The target was the DUF4397 domain-containing protein from Kordia sp. SMS9.

Target sequence: MKHGMKNSYYLFLLFFCFSCSDDDTSNVLQIRVINASEFDYKNIVVNTSGGEQNYGDLDAGQTSVYKTFDFAYRFAYVELQIDDDIFIFQPIDYIEENLITSGNYSYEISANDSNDQFSRLNINLRND

Starting minibinder sequence: QKKKRLFFMEKAFERMLKLLKEKIEEIEKNSGDEERYEKYKKRYEQTLERFKELQELKKKLEQ

The two are predicted to dock like this:
């Protein structure tokens, strides 16, 4: 009976091992953000129509962690701040885009000083 | 998939208009920066024009 505490430790270890093996990325869509600019991004929000994720702050040139979505397209809605200025990208061409449902991708996001609401951000989708 | 994408786009335009309007009101209240005000007002007008186009397309699809 005094050796039962060793059995308890083995049970904890087995439980943790099972938890580690539950991920199946082949059926999961994971998307991260790459700050492809010289500016620090604040309050990054991405909405793919298949979900919305907050990536928070991302310093110039850095890459975020992956976050999950149900689906996405080549372009997504993106909003972020540089200093105190709001930058927004809204997809305009929606009719002929292919649906993405699984895999690992990056949205590479760059910014410029355009006065045109639809040209201030540029987004490039990368299959990782 | 077309219906879901149109719904998402409509919600995105509503959010963009809200954010731009809030920024315009902030500029009017705090700074008086006429150049920055005109930039945001132009962005709001461009966004509104595209939103109206989306609403017209939605009406056509409902007929």
């Amino acid at each position: 009976m005094k050796h039962g505490m060793k059995n308890s430790y083995y049970l904890f270890l087995l439980f943790f091992c099972f938890s580690c093996s539950d991920d199946d990325t082949s059926n999961v869509l994971q998307i991260r953000v790459i700050n492809a600019s010289e500016f620090d991004y604040k309050n990054i929000v991405v909405n793919t129509s298949g979900g919305e994720q907050n990536y928070g702050d991302l310093d110039a040139g850095q890459t975020s962690v992956y976050k999950t979505f149900d689906f996405a397209y080549r372009f997504a809605y993106v909003e972020l701040q540089i200093d105190d200025d709001i930058f927004i990208f809204q997809p305009i061409d929606y009719i002929e885009e292919n649906l993405i449902t699984s895999g690992n991708y990056s949205y590479e996001i760059s910014a410029n000083d355009s006065n045109d609401q639809f040209s201030r951000l540029n987004i490039n989708l990368r299959n990782d | 998939q077309k219906k879901k994408r149109l719904f998402f786009m409509e919600k995105a335009f509503e959010r963009m208009l809200k954010l731009l309007k809030e920024k315009i009101e902030e500029i009017e209240k705090n700074s008086g920066d006429e150049e920055r005000y005109e930039k945001y007002k132009k962005r709001y007008e461009q966004t509104l024009e595209r939103f109206k186009e989306l609403q017209e397309l939605k009406k056509k699809l409902e007929q």

All structures and binding effects described here were predicted rather than measured, so experiments might show something different.

In round 1, the binder bearing F8I was predicted to engage the target about as tightly as the starting design. In the binder's first helix, F8 had rested against target N47, S49 and Y77, whereas the smaller isoleucine reached only S49. Salt bridges from binder R5 and R43 to target E97 and D85, respectively, also disappeared. The contacts did not explain why these losses cost so little. The starting design remained the current lead.

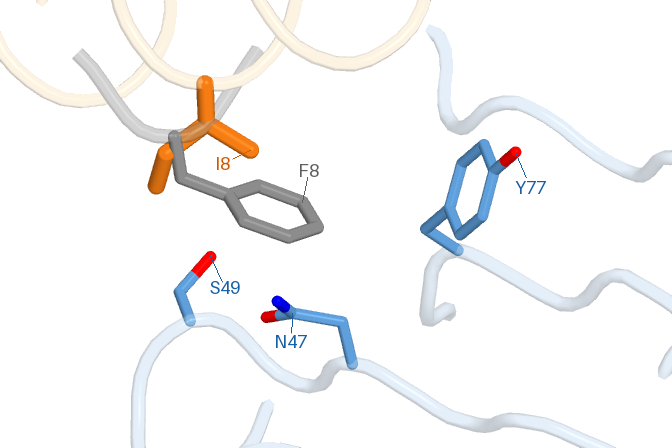
F8I beside target N47, S49 and Y77, with the old side chain in gray, the new one in orange and target residues in blue. Each close-up shows one of several predicted models, with close polar atoms joined by dashes; some don't hold up in repeat predictions, and the text doesn't count them.

In round 2, L54F was predicted to favor complex formation. L54, in the binder's second helix, had made no consistent contact with the target, but phenylalanine lay against target Y94. The larger aromatic side chain probably spanned a gap that leucine could not, burying some of the tyrosine ring. This variant became the current lead.

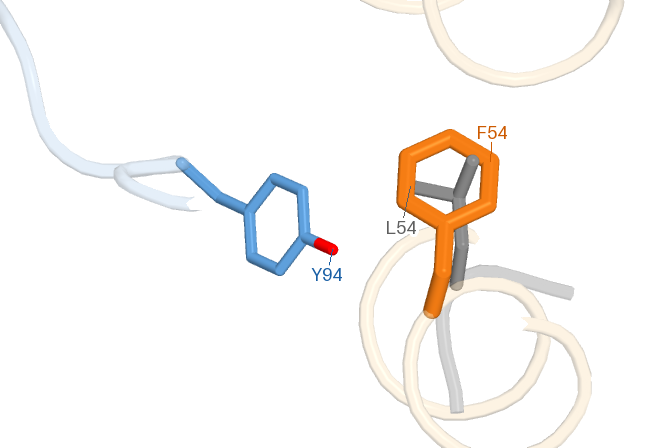
L54F beside target Y94.

The change in round 3 was R15D/M16Y, and the predicted hold on the target was far looser. In the current lead's first helix, R15 formed a salt bridge with target E79, and M16 nestled against target I88, Q90 and F118. The variant could not be placed reliably on the target. Aspartate may have repelled the glutamate, and a rigid tyrosine may have fitted poorly where methionine could bend, but the two effects could not be separated.

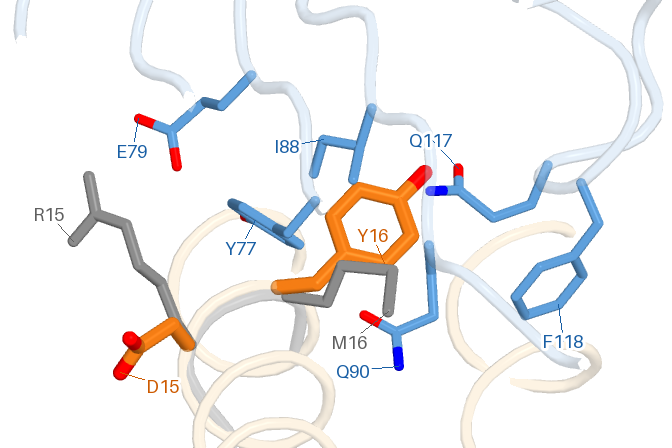
R15D/M16Y overlaid on the current lead's pose, near target E79, I88, Q90 and F118.

Round 4 tested Y40L/F54W, and the prediction, in short, was far worse. From the second helix, binder Y40 had hydrogen-bonded to target D85 and the backbone of target I86, while binder F54 met target Y94. No dependable bound structure emerged. A leucine side chain cannot make those hydrogen bonds, and tryptophan may have been too bulky, so either substitution could have been responsible.

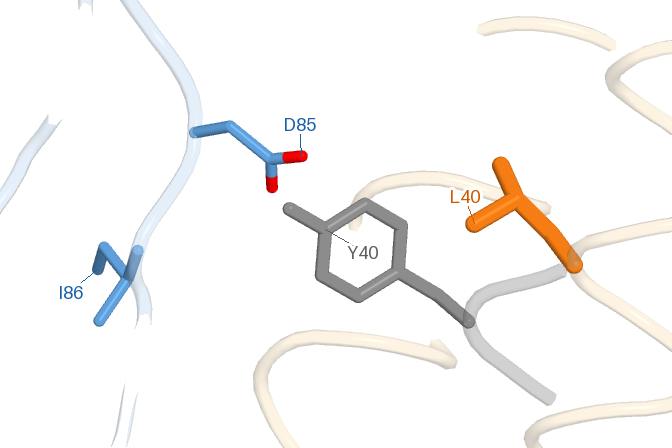
Y40L beside target D85 and I86.

With R43H in place in round 5, predicted binding was weaker than for the current lead. R43, in the binder's second helix, had formed a salt bridge with target D85 and leaned on target Q117 and R120, despite sharing the latter's positive charge. The variant's placement was uncertain. A mostly neutral histidine should have eased the repulsion, but it was perhaps too short to replace the contacts that arginine supplied.

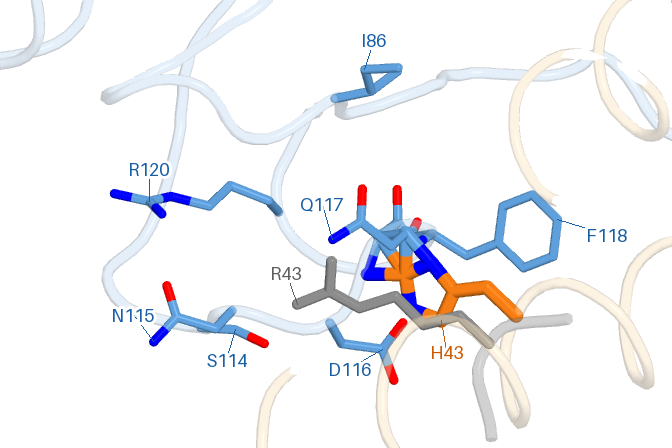
R43H among target S114, N115, Q117 and R120.

In round 6, the binder bearing R15P was predicted to engage the target far less tightly than the current lead. The substitution removed the arginine that paired with target E79, and no trustworthy complex was obtained. Proline also lacks the backbone NH needed for helical hydrogen bonding, so distortion of the first helix may have compounded the loss of the salt bridge.

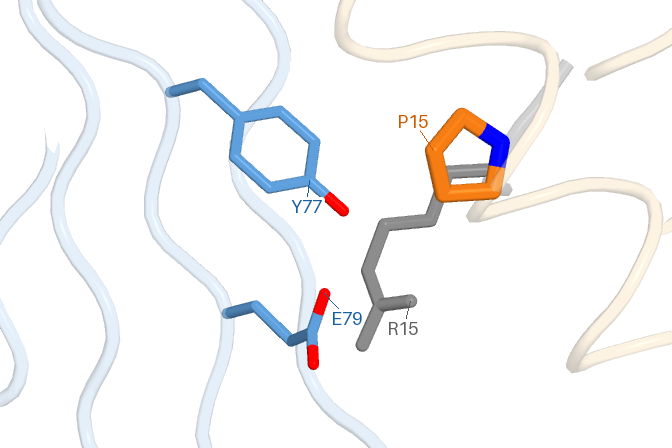
R15P overlaid on the current lead's pose, beside target Y77 and E79.

In round 7, L19Y was predicted to disfavor complex formation. Binder L19 projected from the first helix and touched target E79. The variant's binding arrangement was unresolved, leaving the tyrosine's contacts unknown. One plausible reading was that its long, rigid side chain needed more room than this site offered.

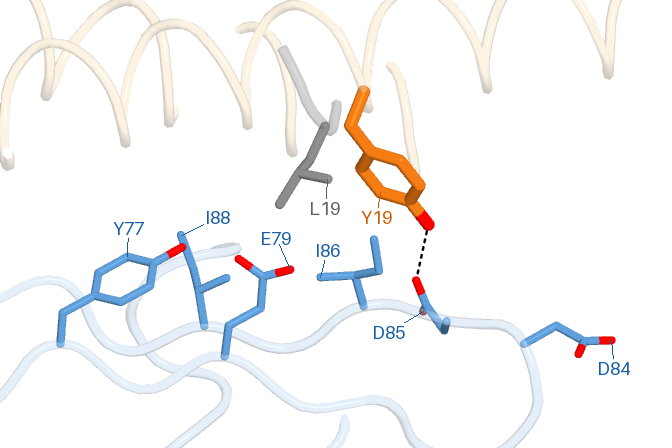
L19Y near target E79, I86 and I88.

The change in round 8 was K39A, and its computed effect was a looser hold. K39, in the binder's second helix, had lain against target N115 and close to the positive charge of target R120. Alanine would have removed that repulsion, yet the variant had no convincing position on the target. The lysine's reach, or its charge near acidic target residues, may have been worth more than the repulsion cost.

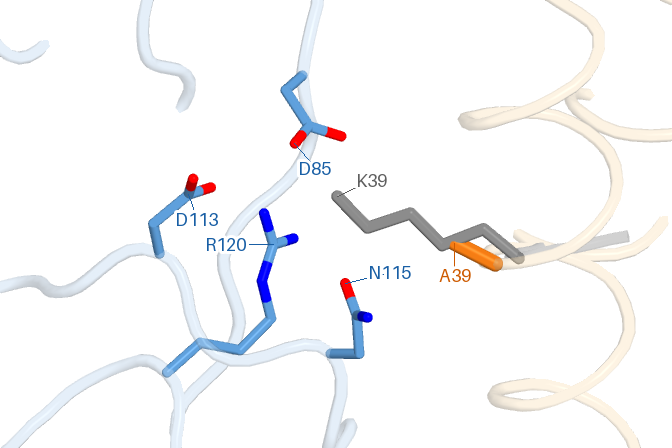
K39A overlaid on the current lead's pose, near target D85, D113, N115 and R120.

Round 9 tried K39Y, and the computed verdict was far worse. Again the bound arrangement was too uncertain to show what replaced the lysine's contact with target N115. Since both a small side chain and a large aromatic one had fallen short, bulk alone seemed an inadequate substitute for a flexible, positively charged residue.

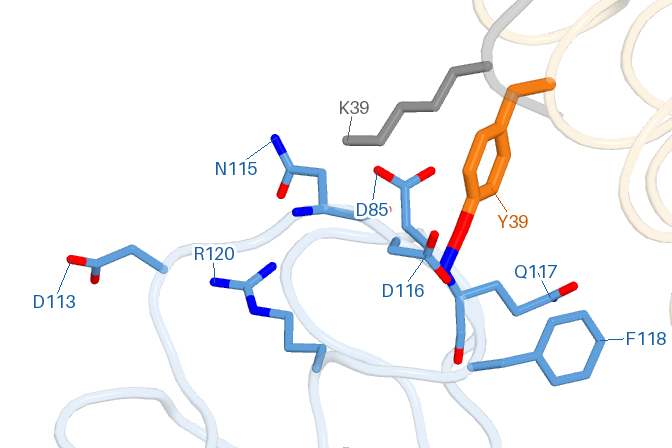
K39Y near target D85, D113, N115 and R120.

With L19I in place in round 10, predicted binding was about the same as for the current lead. Isoleucine exchanged the leucine's contact with target E79 for hydrophobic contacts with target I86 and I88, and binder R43 gained a hydrogen bond to target Q117. However, binder K23 lost contact with target I86, and binder R36 lost its hydrogen bond to the backbone of target D84. Gains and losses apparently balanced, and the substitution was not kept.

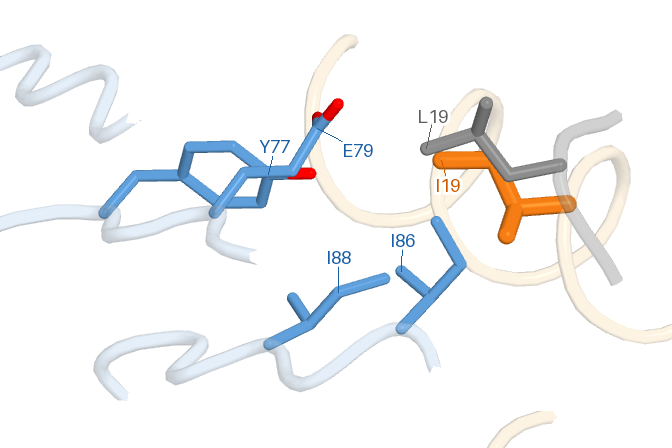
L19I among target Y77, E79, I86 and I88.

In round 11, the binder bearing K4R/F8Q was predicted to engage the target far less tightly than the current lead. Early in the first helix, binder K4 had lain against target F71, while binder F8 covered target N47, S49 and Y77. The variant's contacts could not be assigned. Arginine's broader tip or glutamine's polar amide may have suited these surfaces poorly, but neither substitution was tested alone.

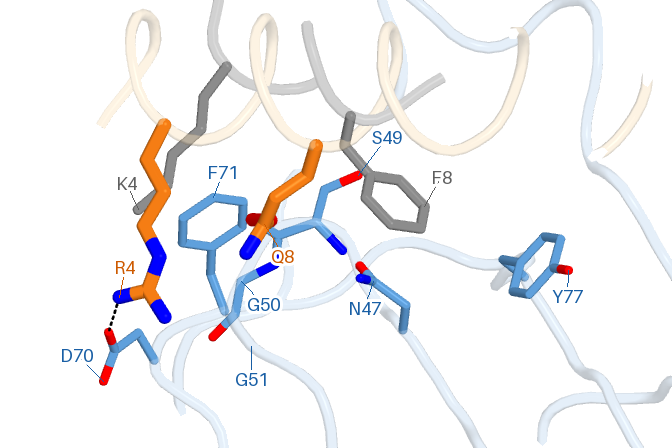
K4R/F8Q near target N47, S49, F71 and Y77.

In round 12, T47V/R50I was predicted to disfavor complex formation strongly. Binder T47 and R50, about a turn apart in the second helix, had both pressed against target F118. Although the replacements were more hydrophobic, they yielded no well-defined complex. The loss of threonine's hydroxyl, of arginine's reach, or of both might have mattered.

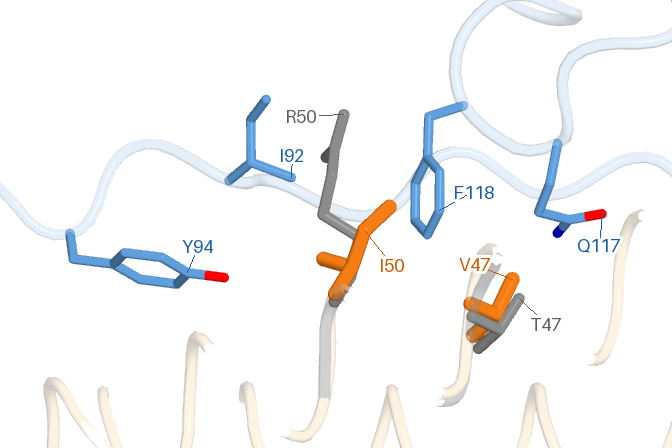
T47V/R50I overlaid on the current lead's pose, near target I92, Y94, Q117 and F118.

The change in round 13 was K4I, and the modelled hold on the target was looser. Binder K4 had contacted target F71, but where the isoleucine would sit remained unclear. Lysine can lay its flexible hydrocarbon stem across an aromatic ring while keeping its charge in water, an arrangement that a short, branched side chain probably could not copy.

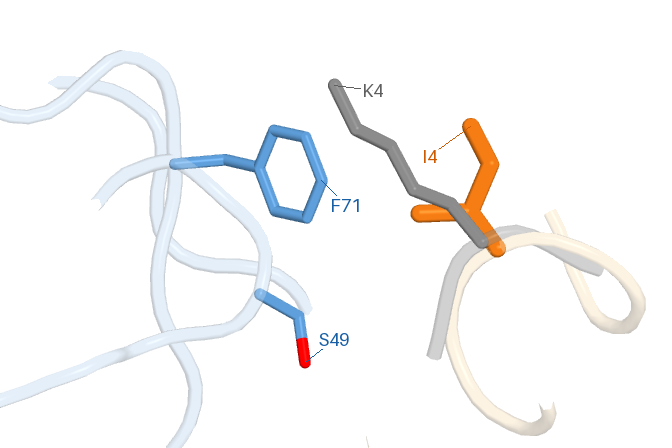
K4I overlaid on the current lead's pose, beside target S49 and F71.

Round 14 combined M16R/F54M, and the prediction could be summed up as far worse. Binder M16 had fitted against target I88, Q90 and F118, and binder F54 against target Y94. With no reliable structure for the variant, the cause could only be inferred. Partly burying an arginine's charge would have been costly, and methionine would have given up the contact between aromatic rings.

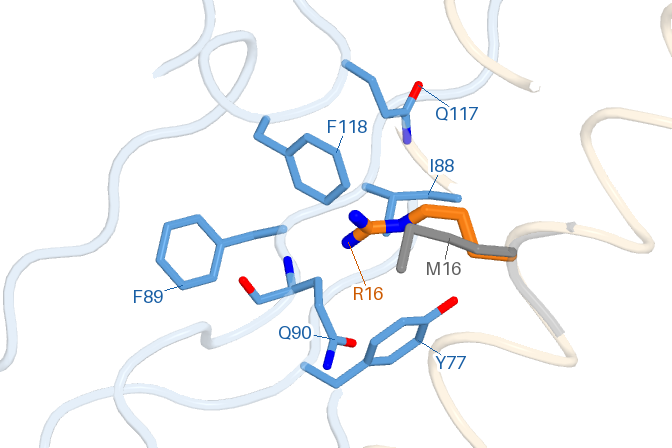
M16R overlaid on the current lead's pose, near target I88, Q90, Q117 and F118.

With K39E/Y40R in place in round 15, predicted binding was weaker than for the current lead. Binder R40 formed a salt bridge with target D85, replacing the tyrosine's hydrogen bonds to that residue and the backbone of target I86. Binder E39, however, lacked the lysine's contact with target N115 and brought a negative charge close to the same aspartate.

Elsewhere, binder R43 gained hydrogen bonds to target Q117 and the I86 backbone, while binder K4, K23 and R36 lost contacts with target F71, I86 and D84, respectively. The new repulsion and scattered losses seemed to outweigh the gains. The current lead still carried only L54F.

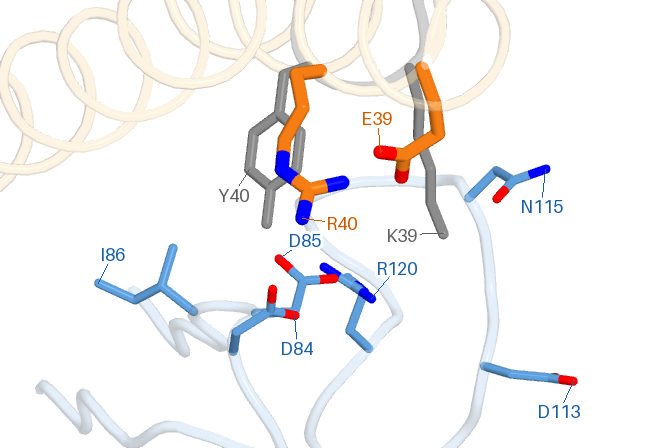
K39E/Y40R near target D85, I86, N115 and R120.

In round 16, the binder bearing R43Y was predicted to engage the target far more tightly than the current lead. Tyrosine gave up the salt bridge with target D85 but kept contact with target Q117 and R120, replacing the repulsion from the latter with a hydrogen bond. It also touched target N115 and hydrogen-bonded to the backbone of target S114. Neutrality alone was unlikely to explain the gain, because histidine had done poorly here. Tyrosine's longer reach and hydroxyl probably suited this target loop better.

Meanwhile, binder R36 took up a salt bridge with target D85, binder L19 reached target I88, and binder R5 hydrogen-bonded to the backbone of target T48. Binder F8 lost contact with target N47 and Y77. R43Y joined L54F in the current lead.

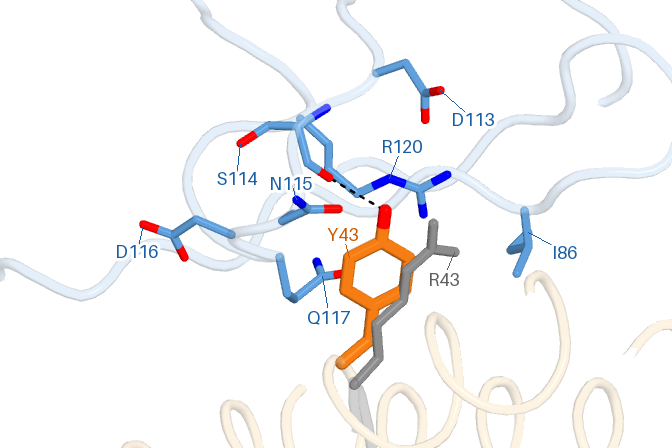
R43Y among target S114, N115, Q117 and R120.

In round 17, F8A/M16H was predicted to favor complex formation. Binder F8 had by then touched only target S49, and alanine preserved that contact. Binder H16 lost the methionine's contact with target F118 but stayed against target I88, Q90 and Q117, adding hydrogen bonds to both glutamines. Binder L6, M9 and L20 gained contacts with target Y94, I92 and Q117, respectively, while binder R5 lost its bond to target T48. A compact polar ring plausibly suited the glutamine amides, and alanine may have steadied the helix, but neither substitution could be credited alone. Both were kept.

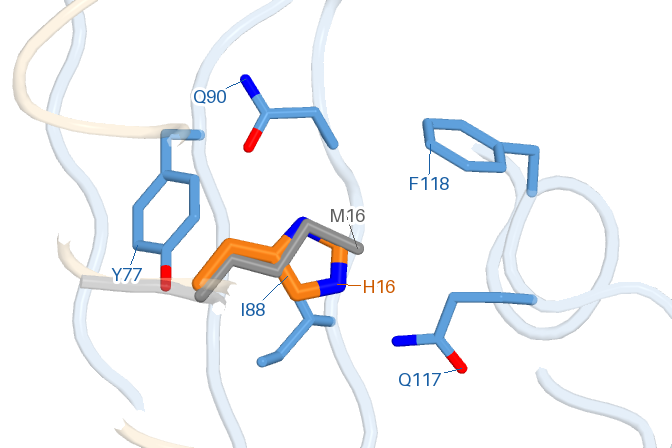
M16H among target I88, Q90, Q117 and F118.

The best design overall carried F8A/M16H/R43Y/L54F. It was predicted to bind far better than the starting design, and its interface was modelled with confidence.

Final sequence: QKKKRLFAMEKAFERHLKLLKEKIEEIEKNSGDEERYEKYKKYYEQTLERFKEFQELKKKLEQ

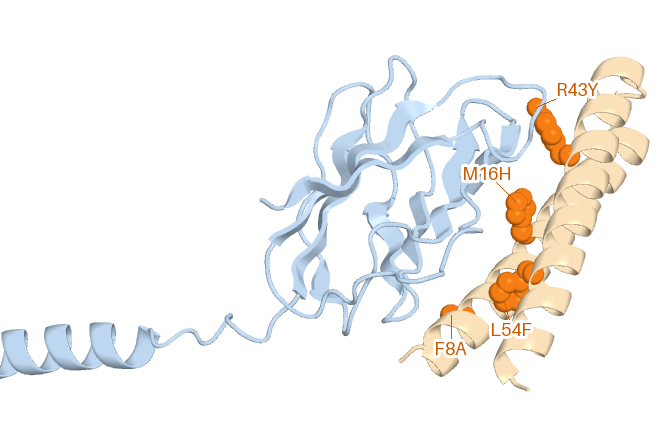
The final complex, with the target in pale blue, the binder in pale orange and the side chains of F8A/M16H/R43Y/L54F as orange spheres.

Taken together, the predictions favored a binder with aromatic side chains at two sites on its second helix: tyrosine at position 43, hydrogen-bonding to the target loop from S114 to R120, and phenylalanine at 54, against target Y94. Binder L6, M9, L57 and L61 also gathered around that target tyrosine, while binder F13, T47 and R50 covered target F118. On the first helix, histidine at 16, facing target Q90 and Q117, was favored in combination with alanine at 8, and position 19 accepted leucine or isoleucine.

The favored design also met the target's acidic residues with complementary partners. Binder R15 paired with target E79, binder K23 and R36 with target D84, binder R36 and Y40 with target D85, and binder K39 with target D113. The predictions argued against replacing the binder's lysines at 4 and 39, and against proline at 15, tyrosine at 19 or histidine at 43. Less certainly, because these came only in paired substitutions, they discouraged glutamine at 8, aspartate at 15, tyrosine or arginine at 16, and the replacements tried for binder Y40, T47, R50 and F54.